User: A glutamate on one helix of this target, a CMP/dCMP-type deaminase domain-containing protein, takes hydrogen bonds from a nanobody's CDR2 backbone. Both chains are numbered sequentially, without an antibody scheme.

Target: MSTTPSPSPASTAPGTGREPNAADRDWLALACELAALCPPSATAFSVGAVVVAADGTELARGYSRENDPHDHAEEGALAKVPAGDPRLATATIYSSLEPCARRASRPRPCARLIESAGLRRVVTAWTEPDTFVPDADGTGLLEAAGIPVLTLPDYTAAAQAPNRHLLG

Starting nanobody: EVQLVESGGGQVETGGSLRLSCQASGSTSSIFYMAWFRQRPGKEREFVATIYRRLGTTTYGSSVKGRFTISRDNAKSTVYLQMNSLKPEDTAVYYCYAESIYGESWGQGTQVTVSS

Modelled complex:
């Protein structure tokens, strides 16, 4: 700990800013592993997600196509948290892939769902190449709403592993 | 950094069994998953099996599914490959593999020879 550390009960607690802490890395690693549970797909990326309260409590987890072929990991995870749960306002969501800004199968993309749930932070391992299109990318949408998106490139290989058949 | 050491290779008759072990050392908490690959004579290295560190999820190559089982002992930082119903086509050098935040790590390989 190079700064003013919290007491030991906060060892799973997400960071609060743009610098990832050890807990952020552990939660992101879990999100990357959850992607390996996804039903196989030839046309959609496999993604895992975990929602964690400020005190380090896991609120929910999800993965692509968990219950429906069109389910996104972030959507599925957020749907498991009771509507209006006050812990969401300070929660971090960990997703193996950048939350989407566009979605053909559902009315609201995951970036909009994260924004409307009021989450504090997003931590991700990988930015999908097609999502760098200006004007509608999920990172840009979230940052404009004051929700930082942290990408940890050391985790990209883990996030890509269940998706290598889609990447060439 | 992660270092990997395989053991358990050897010679066995068709229909027999062998169990390979791979012990990881170094920064083992940084491992996302471990796997086995093999290189048959004159062929490129091919995927055999994967096991994920946290959730224990496994996947298998089509030529070994139902015959080989990958397992782990996280306390010993060790993965195993139980190879049953061995065929001459399984003759290869078997390599342990790990993906971690430091990148790829490979073991030195262990020879498996399946005789008629």
């Amino acid at each position: 700990m190079s700064t003013t550390p919290s007491p030991s009960p906060a060892s799973t607690a997400p960071g609060t800013g743009r610098e990832p802490n050890a807990a952020d890395r552990d939660w992101l690693a879990l999100a990357c592993e959850l992607a390996a549970l996804c039903p196989p797909s030839a046309t959609a990326f496999s993604v895992g997600a975990v929602v964690v309260a400020a005190d380090g409590t896991e609120l929910a987890r999800g993965y692509s196509r968990e219950n429906d072929p069109h389910d996104h990991a972030e959507e599925g995870a957020l749907a498991k948290v009771p509507a209006g749960d006050p812990r969401l306002a300070t929660a971090t969501i960990y997703s193996s892939l950048e939350p989407c800004a566009r979605r053909a199968s559902r009315p609201r993309p995951c970036a909009r769902l994260i924004e409307s749930a009021g989450l504090r932070r997003v931590v991700t391992a990988w930015t999908e190449p097609d999502t760098f299109v200006p004007d509608a990318d999920g990172t840009g949408l979230l940052e404009a709403a004051g929700i930082p998106v942290l990408t940890l490139p050391d985790y990209t290989a883990a996030a890509q592993a269940p998706n290598r058949h889609l990447l060439g | 950094e992660v270092q990997l050491v395989e053991s358990g290779g050897g010679q066995v008759e068709t229909g027999g069994s062998l169990r390979l072990s791979c012990q990881a050392s170094g920064s083992t908490s940084s491992i996302f998953y471990m796997a086995w690959f093999r290189q048959r004579p004159g062929k490129e290295r091919e995927f055999v099996a994967t096991i994920y560190r946290r959730l224990g999820t496994t996947t298998y190559g089509s030529s070994v599914k139902g015959r080989f089982t990958i397992s782990r002992d996280n306390a010993k930082s060790t993965v195993y490959l139980q190879m049953n119903s061995l065929k001459p086509e399984d003759t290869a050098v078997y390599y342990c593999y790990a993906e971690s935040i430091y990148g790829e790590s490979w073991g030195q390989g262990t020879q498996v020879t399946v005789s008629s």

How does the binder sit?

Model: CDR2 lies along the helix bearing that glutamate, the target's Glu33, while CDR1 and CDR3 reach a second helix around the target's Ala158. All structures and binding effects here are model predictions, and experiments might show something different.

User: What do Tyr52Asn and Arg54Ser do in the binder's CDR2?

Model: Computed binding goes down sharply. Tyr52 packs against the target's Glu33 and Ala36, and Arg54 forms a salt bridge with Asp26 while touching Ala29, Leu30 and Glu33. The mutant has no reliable placement. Small polar side chains probably cover this helix poorly, but the two effects cannot be separated.

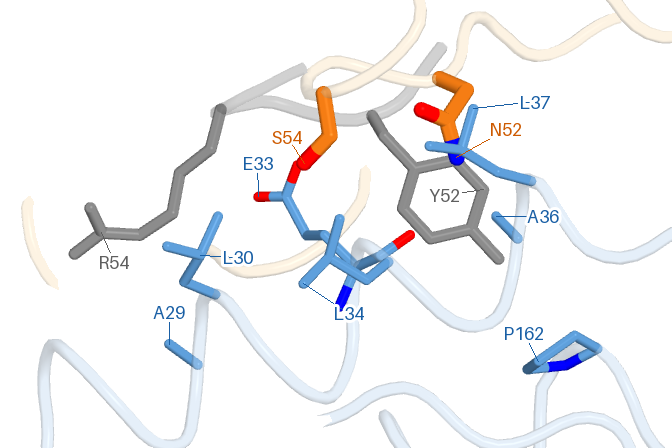
Tyr52Asn and Arg54Ser overlaid on the earlier pose near the target's Leu30, Glu33 and Ala36, with old side chains gray, new ones orange and target residues blue. Here and below, any dashes link polar atoms that lie close in one sampled model; a bond that most other predictions lack is treated as absent in the text.

User: And Tyr52Phe with Leu55Met?

Model: The pair is strongly disfavored by the calculation. Leu55 rests on the target's Leu30, Glu33 and Leu34, but the mutant finds no dependable pose. Both mutations are conservative, and the contacts do not explain the drop.

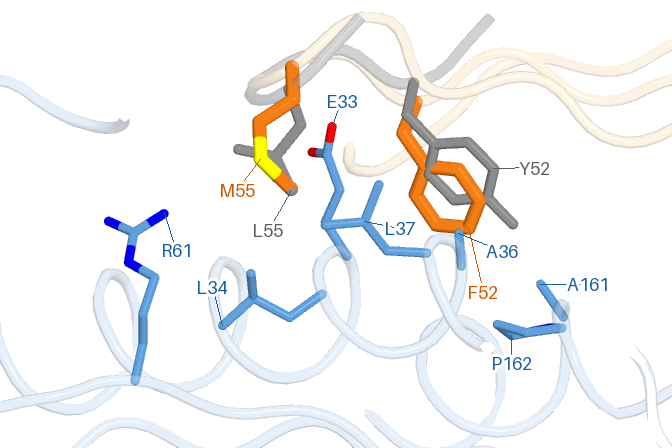
Tyr52Phe and Leu55Met near the target's Glu33, Leu34 and Ala36.

User: What about Arg54Ile with Leu55Met?

Model: This is predicted to be helpful and becomes the running best. Ile54 gives up the salt bridge and the packing on the target's Glu33, but still covers Ala29 and Leu30. Met55 keeps leucine's partners, and both backbones still hydrogen-bond to Glu33. Nonpolar side chains may suit this alanine and leucine patch, though neither mutation can take the credit alone.

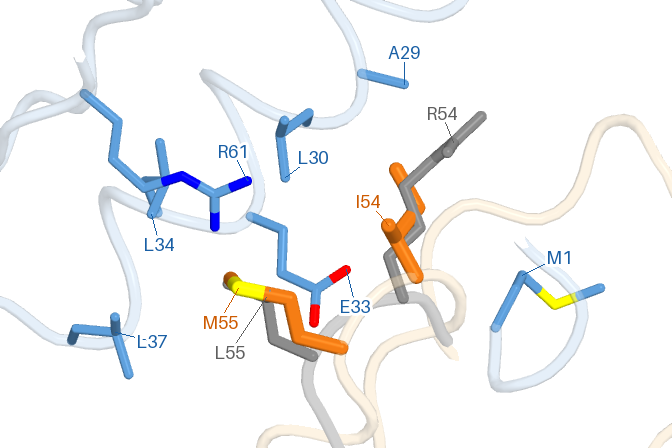
Arg54Ile and Leu55Met beside the target's Ala29, Leu30, Glu33 and Leu34.

User: On that new background, how does Tyr52Gly fare?

Model: It is computed to be very unfavorable. Glycine removes the ring lying on the target's Glu33 and Ala36, and no convincing complex forms. It probably leaves a gap and loosens the loop.

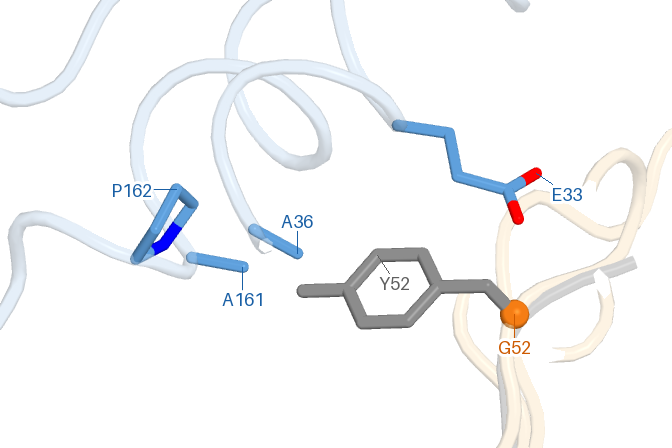
Tyr52Gly overlaid on the earlier pose, by the target's Glu33 and Ala36.

User: What does Phe32Leu do in CDR1?

Model: Computed binding goes up, so Leu32 is carried forward. It keeps phenylalanine's contacts with the target's Tyr155 and Ala158 but no longer reaches Ala29. The binder's Tyr33 gains packing on Ala158, while its Ile101 loses a contact with Asp154. The smaller side chain may let CDR1 settle against the second helix.

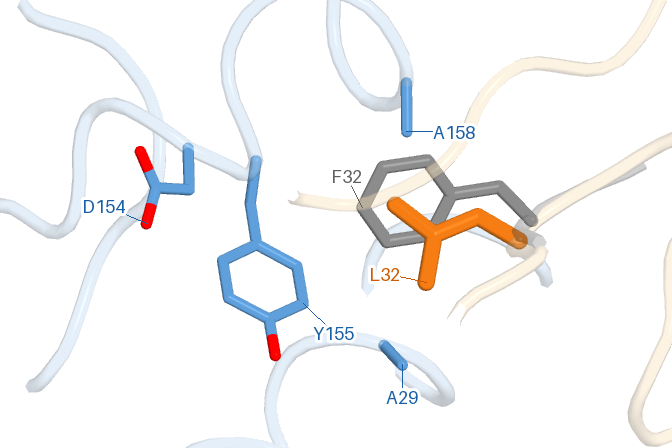
Phe32Leu among the target's Ala29, Tyr155 and Ala158.

User: How about Ile54Gly with Thr59Ile, both in CDR2?

Model: Together they are predicted to be harmful. Gly54 retains the backbone bond to the target's Glu33 but uncovers Ala29 and Leu30. Ile59 packs on Ala36, Ala161 and Pro162, where threonine only grazes Ala36. The binder also gains hydrogen bonds, from Thr50 to Arg164 and from Tyr52 to the backbone of Ala158. Losing the isoleucine at 54 may outweigh these gains, but neither mutation is tested alone.

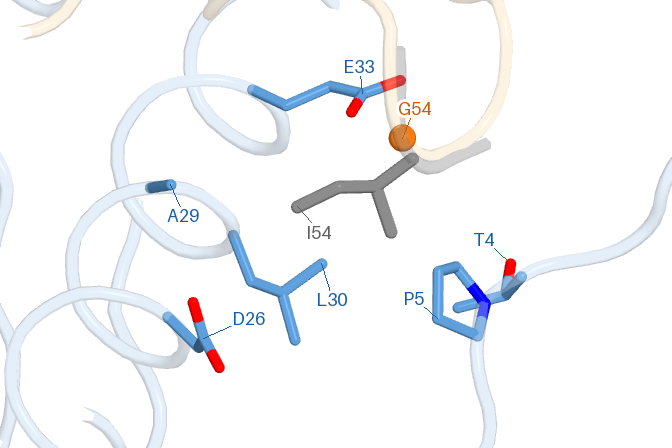
The Ile54Gly mutation beside the target's Ala29, Leu30 and Glu33.

User: What happens with Glu99Thr in CDR3?

Model: The calculation disfavors it heavily. Glu99 packs against the target's Ala157, which the shorter threonine only brushes. Reach may matter here, although that modest contact hardly accounts for so large a drop.

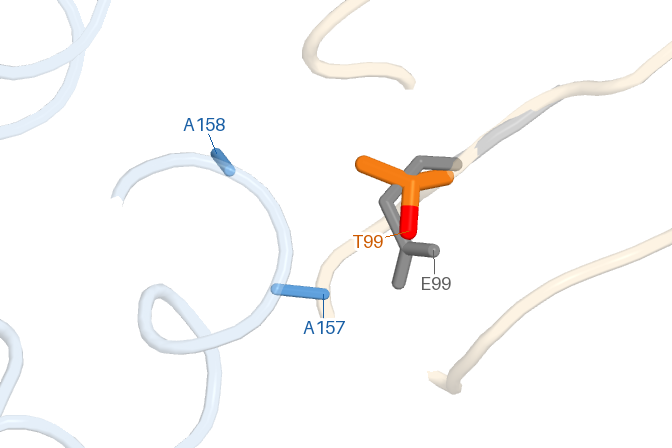
Glu99Thr facing the target's Ala157 and Ala158.

User: And Ile101Met, in the same loop?

Model: Computed binding goes down. Both side chains lie on the target's Tyr155, so the contacts offer no explanation. The stiffer, branched isoleucine may simply sit better against the ring.

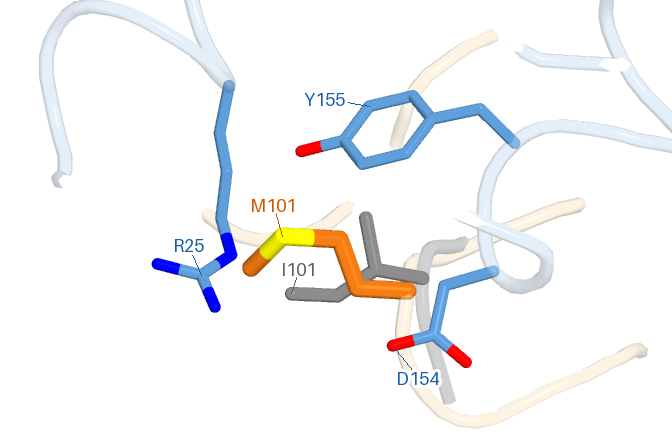
Ile101Met next to the target's Asp154 and Tyr155.

User: What of Ile54Leu with Thr57Arg in CDR2?

Model: That combination is predicted to be very harmful, and its pose is unresolved. In the running best, Ile54 covers the target's Ala29 and Leu30, and Thr57 packs on Glu33 and Ala36, hydrogen-bonding to Glu33 through both backbone and side chain. Arginine may be too long for this spot despite its complementary charge, though the leucine could also be responsible.

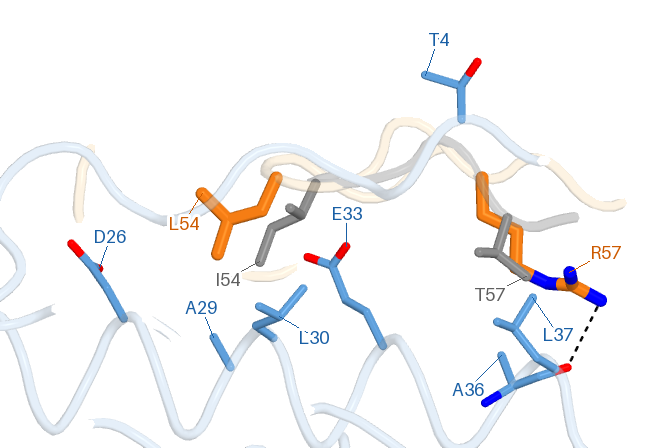
Ile54Leu and Thr57Arg along the target's Leu30, Glu33, Ala36 and Leu37.

User: What does Tyr52Phe do by itself?

Model: It is favored by the calculation and joins the running best. Phe52 keeps the packing on the target's Glu33 and Ala36 and adds Pro162. Without its hydroxyl, the ring may fit this largely nonpolar space better. The same mutation fares badly alongside Leu55Met when Arg54 and Phe32 are present, so its effect seems to depend on context.

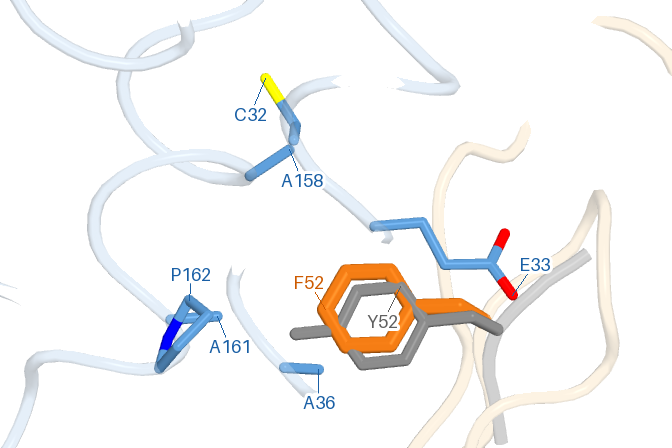
Tyr52Phe between the target's Glu33, Ala36 and Pro162.

User: And Tyr102Phe, in CDR3?

Model: It is predicted to be harmless, with no gain either, so Tyr102 stays. Neither ring makes lasting contact with the target, which probably explains why the hydroxyl matters little.

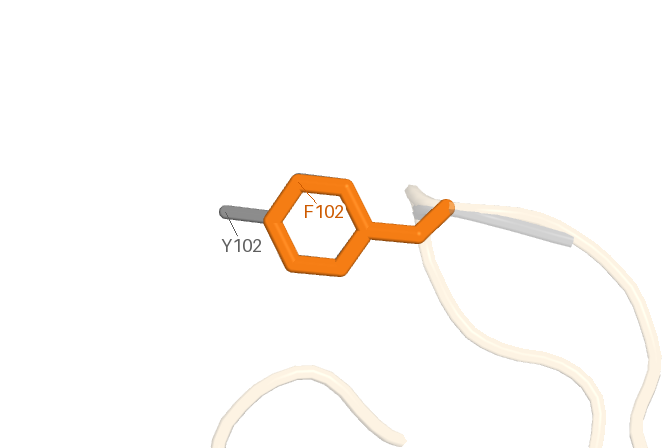
Tyr102Phe, with no target residue near enough to draw.

User: How does Phe52Val compare?

Model: Computed binding falls steeply, and the mutant has no trustworthy pose. Valine is nonpolar but probably too short to span the target's Glu33, Ala36 and Pro162 as the ring does.

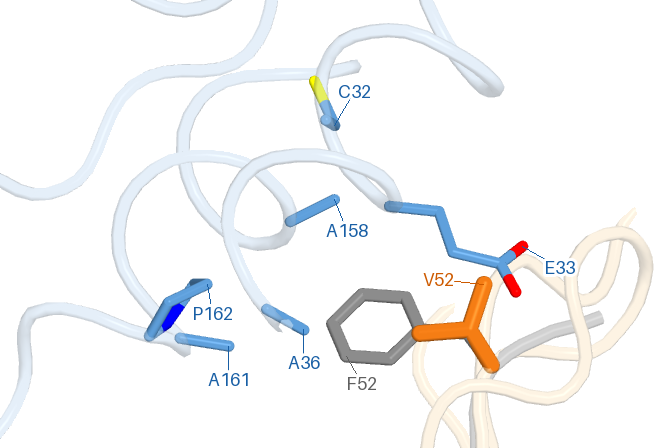
Phe52Val overlaid on the earlier pose, near the target's Glu33, Ala36 and Pro162.

User: What about Tyr97Glu, at the base of CDR3?

Model: This is computed to be favorable, and it is kept. Tyr97 has no steady partner on the target, while Glu97 just reaches Arg164. Attraction between opposite charges is a plausible reason, but the contact is faint and no salt bridge is established.

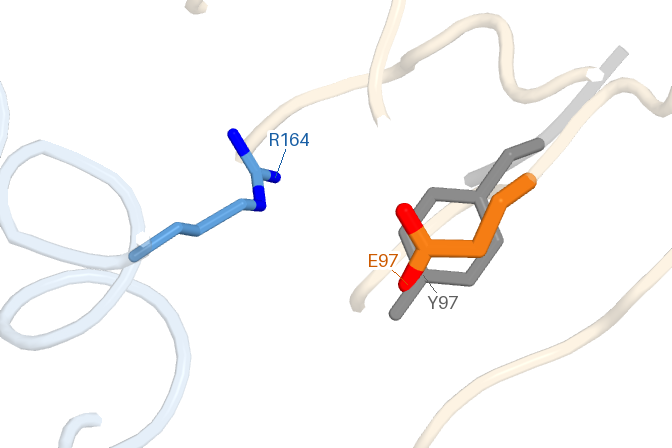
Tyr97Glu near the target's Arg164.

User: What does Tyr33Asp do in the binder's CDR1?

Model: It is strongly disfavored by the calculation. Tyr33 covers the target's Ala158 and Ala161, and with aspartate the binder has no settled position. A short, charged group is probably a poor partner for those methyl groups.

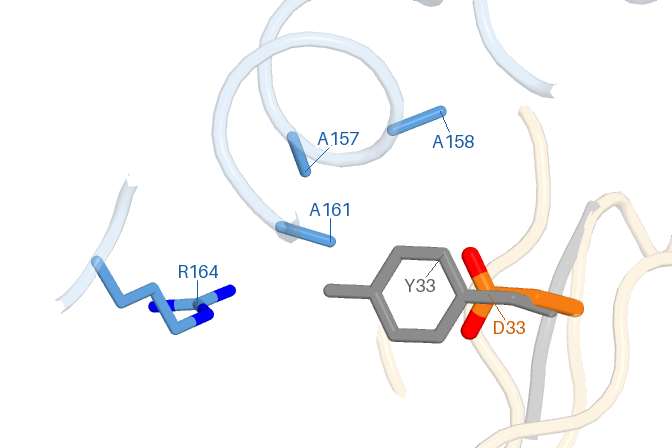
Tyr33Asp by the target's Ala158, Ala161 and Arg164.

User: And Tyr33Trp?

Model: Computed binding drops a long way. Tryptophan still lies on the target's Ala158 and Ala161, but the binder's Leu32 loses its contact with Ala158. The larger ring may push its neighbor off the helix.

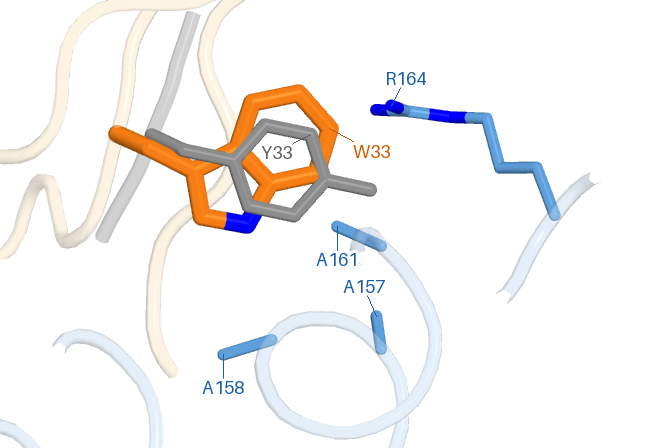
Tyr33Trp against the target's Ala158 and Ala161.

User: What about Tyr33Gly?

Model: It is predicted to be severely harmful, with no reliable pose. No side chain remains to cover the target's Ala158 and Ala161, which likely leaves a hollow in the interface.

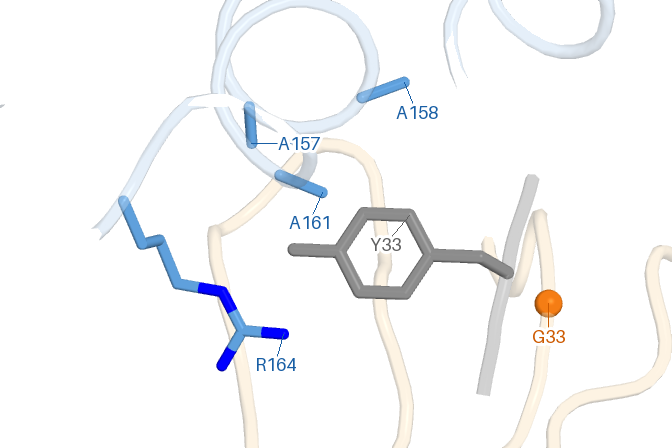
Tyr33Gly opposite the target's Ala158 and Ala161.

User: And Tyr33Phe?

Model: The calculation finds it about neutral, so Tyr33 remains. Phenylalanine makes the same contacts with the target's Ala158 and Ala161, suggesting that ring size matters and the hydroxyl is dispensable.

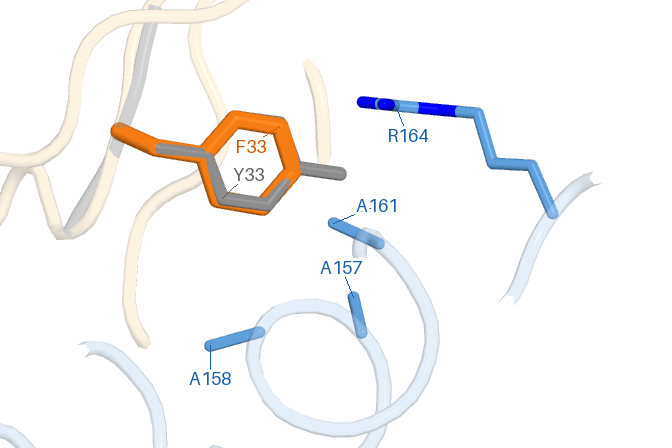
Tyr33Phe over the target's Ala158 and Ala161.

User: What happens with Phe52Asp?

Model: It is computed to be highly unfavorable, and no credible pose emerges. Aspartate removes the ring packed on the target's Glu33, Ala36 and Pro162, and would put a negative charge beside Glu33. Lost bulk may be reason enough, since glycine and valine also fare badly here.

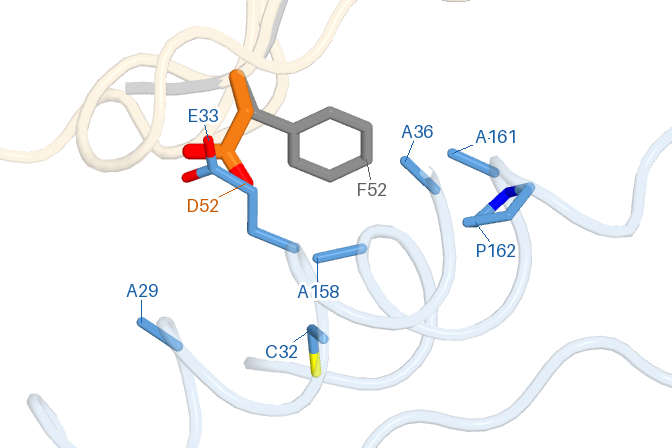
Phe52Asp overlaid on the earlier pose, close to the target's Glu33, Ala36 and Pro162.

User: Which design comes out best overall?

Model: The one carrying Phe32Leu, Tyr52Phe, Arg54Ile, Leu55Met and Tyr97Glu. Its computed binding is far better than the starting nanobody's, and its interface is modelled with confidence.

Final nanobody: EVQLVESGGGQVETGGSLRLSCQASGSTSSILYMAWFRQRPGKEREFVATIFRIMGTTTYGSSVKGRFTISRDNAKSTVYLQMNSLKPEDTAVYYCEAESIYGESWGQGTQVTVSS

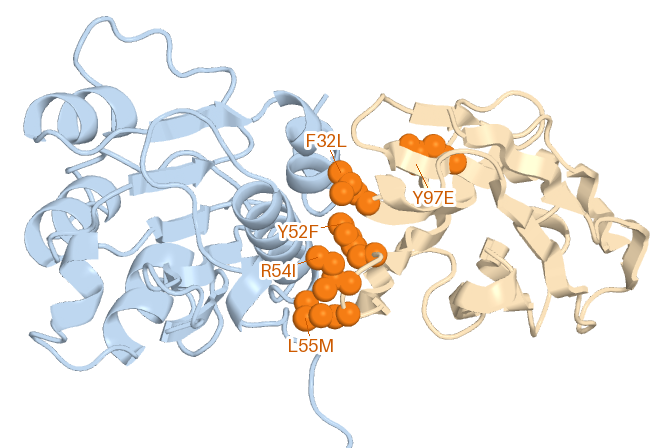
The final complex, with the target pale blue, the binder pale orange and side chains that differ from the start as orange spheres.

User: So what does this target want from a binder?

Model: The predictions favor a CDR2 that surrounds the target's Glu33 with hydrogen bonds, from the backbone of binder residues 54 to 57 and the side chain of Thr57. Around these they favor nonpolar packing: Phe52 on the target's Ala36 and Pro162, Ile54 on Ala29 and Leu30, and Met55 on Leu30 and Leu34. The salt bridge to the target's Asp26 appears dispensable.

On the second helix, they favor binder Leu32 and Ile101 against the target's Tyr155, tyrosine or phenylalanine at binder position 33 over Ala158 and Ala161, and Glu99 reaching Ala157. The target's Arg164 packs against the binder's framework residues Phe37 and Phe47 and hydrogen-bonds to Thr50, with Glu97 favored nearby.

The predictions argue against small or acidic side chains at binder positions 33 and 52, tryptophan at 33, threonine at 99 and methionine at 101. Arginine at 57 and glycine at 54 are also suspect, though each appears only alongside another mutation.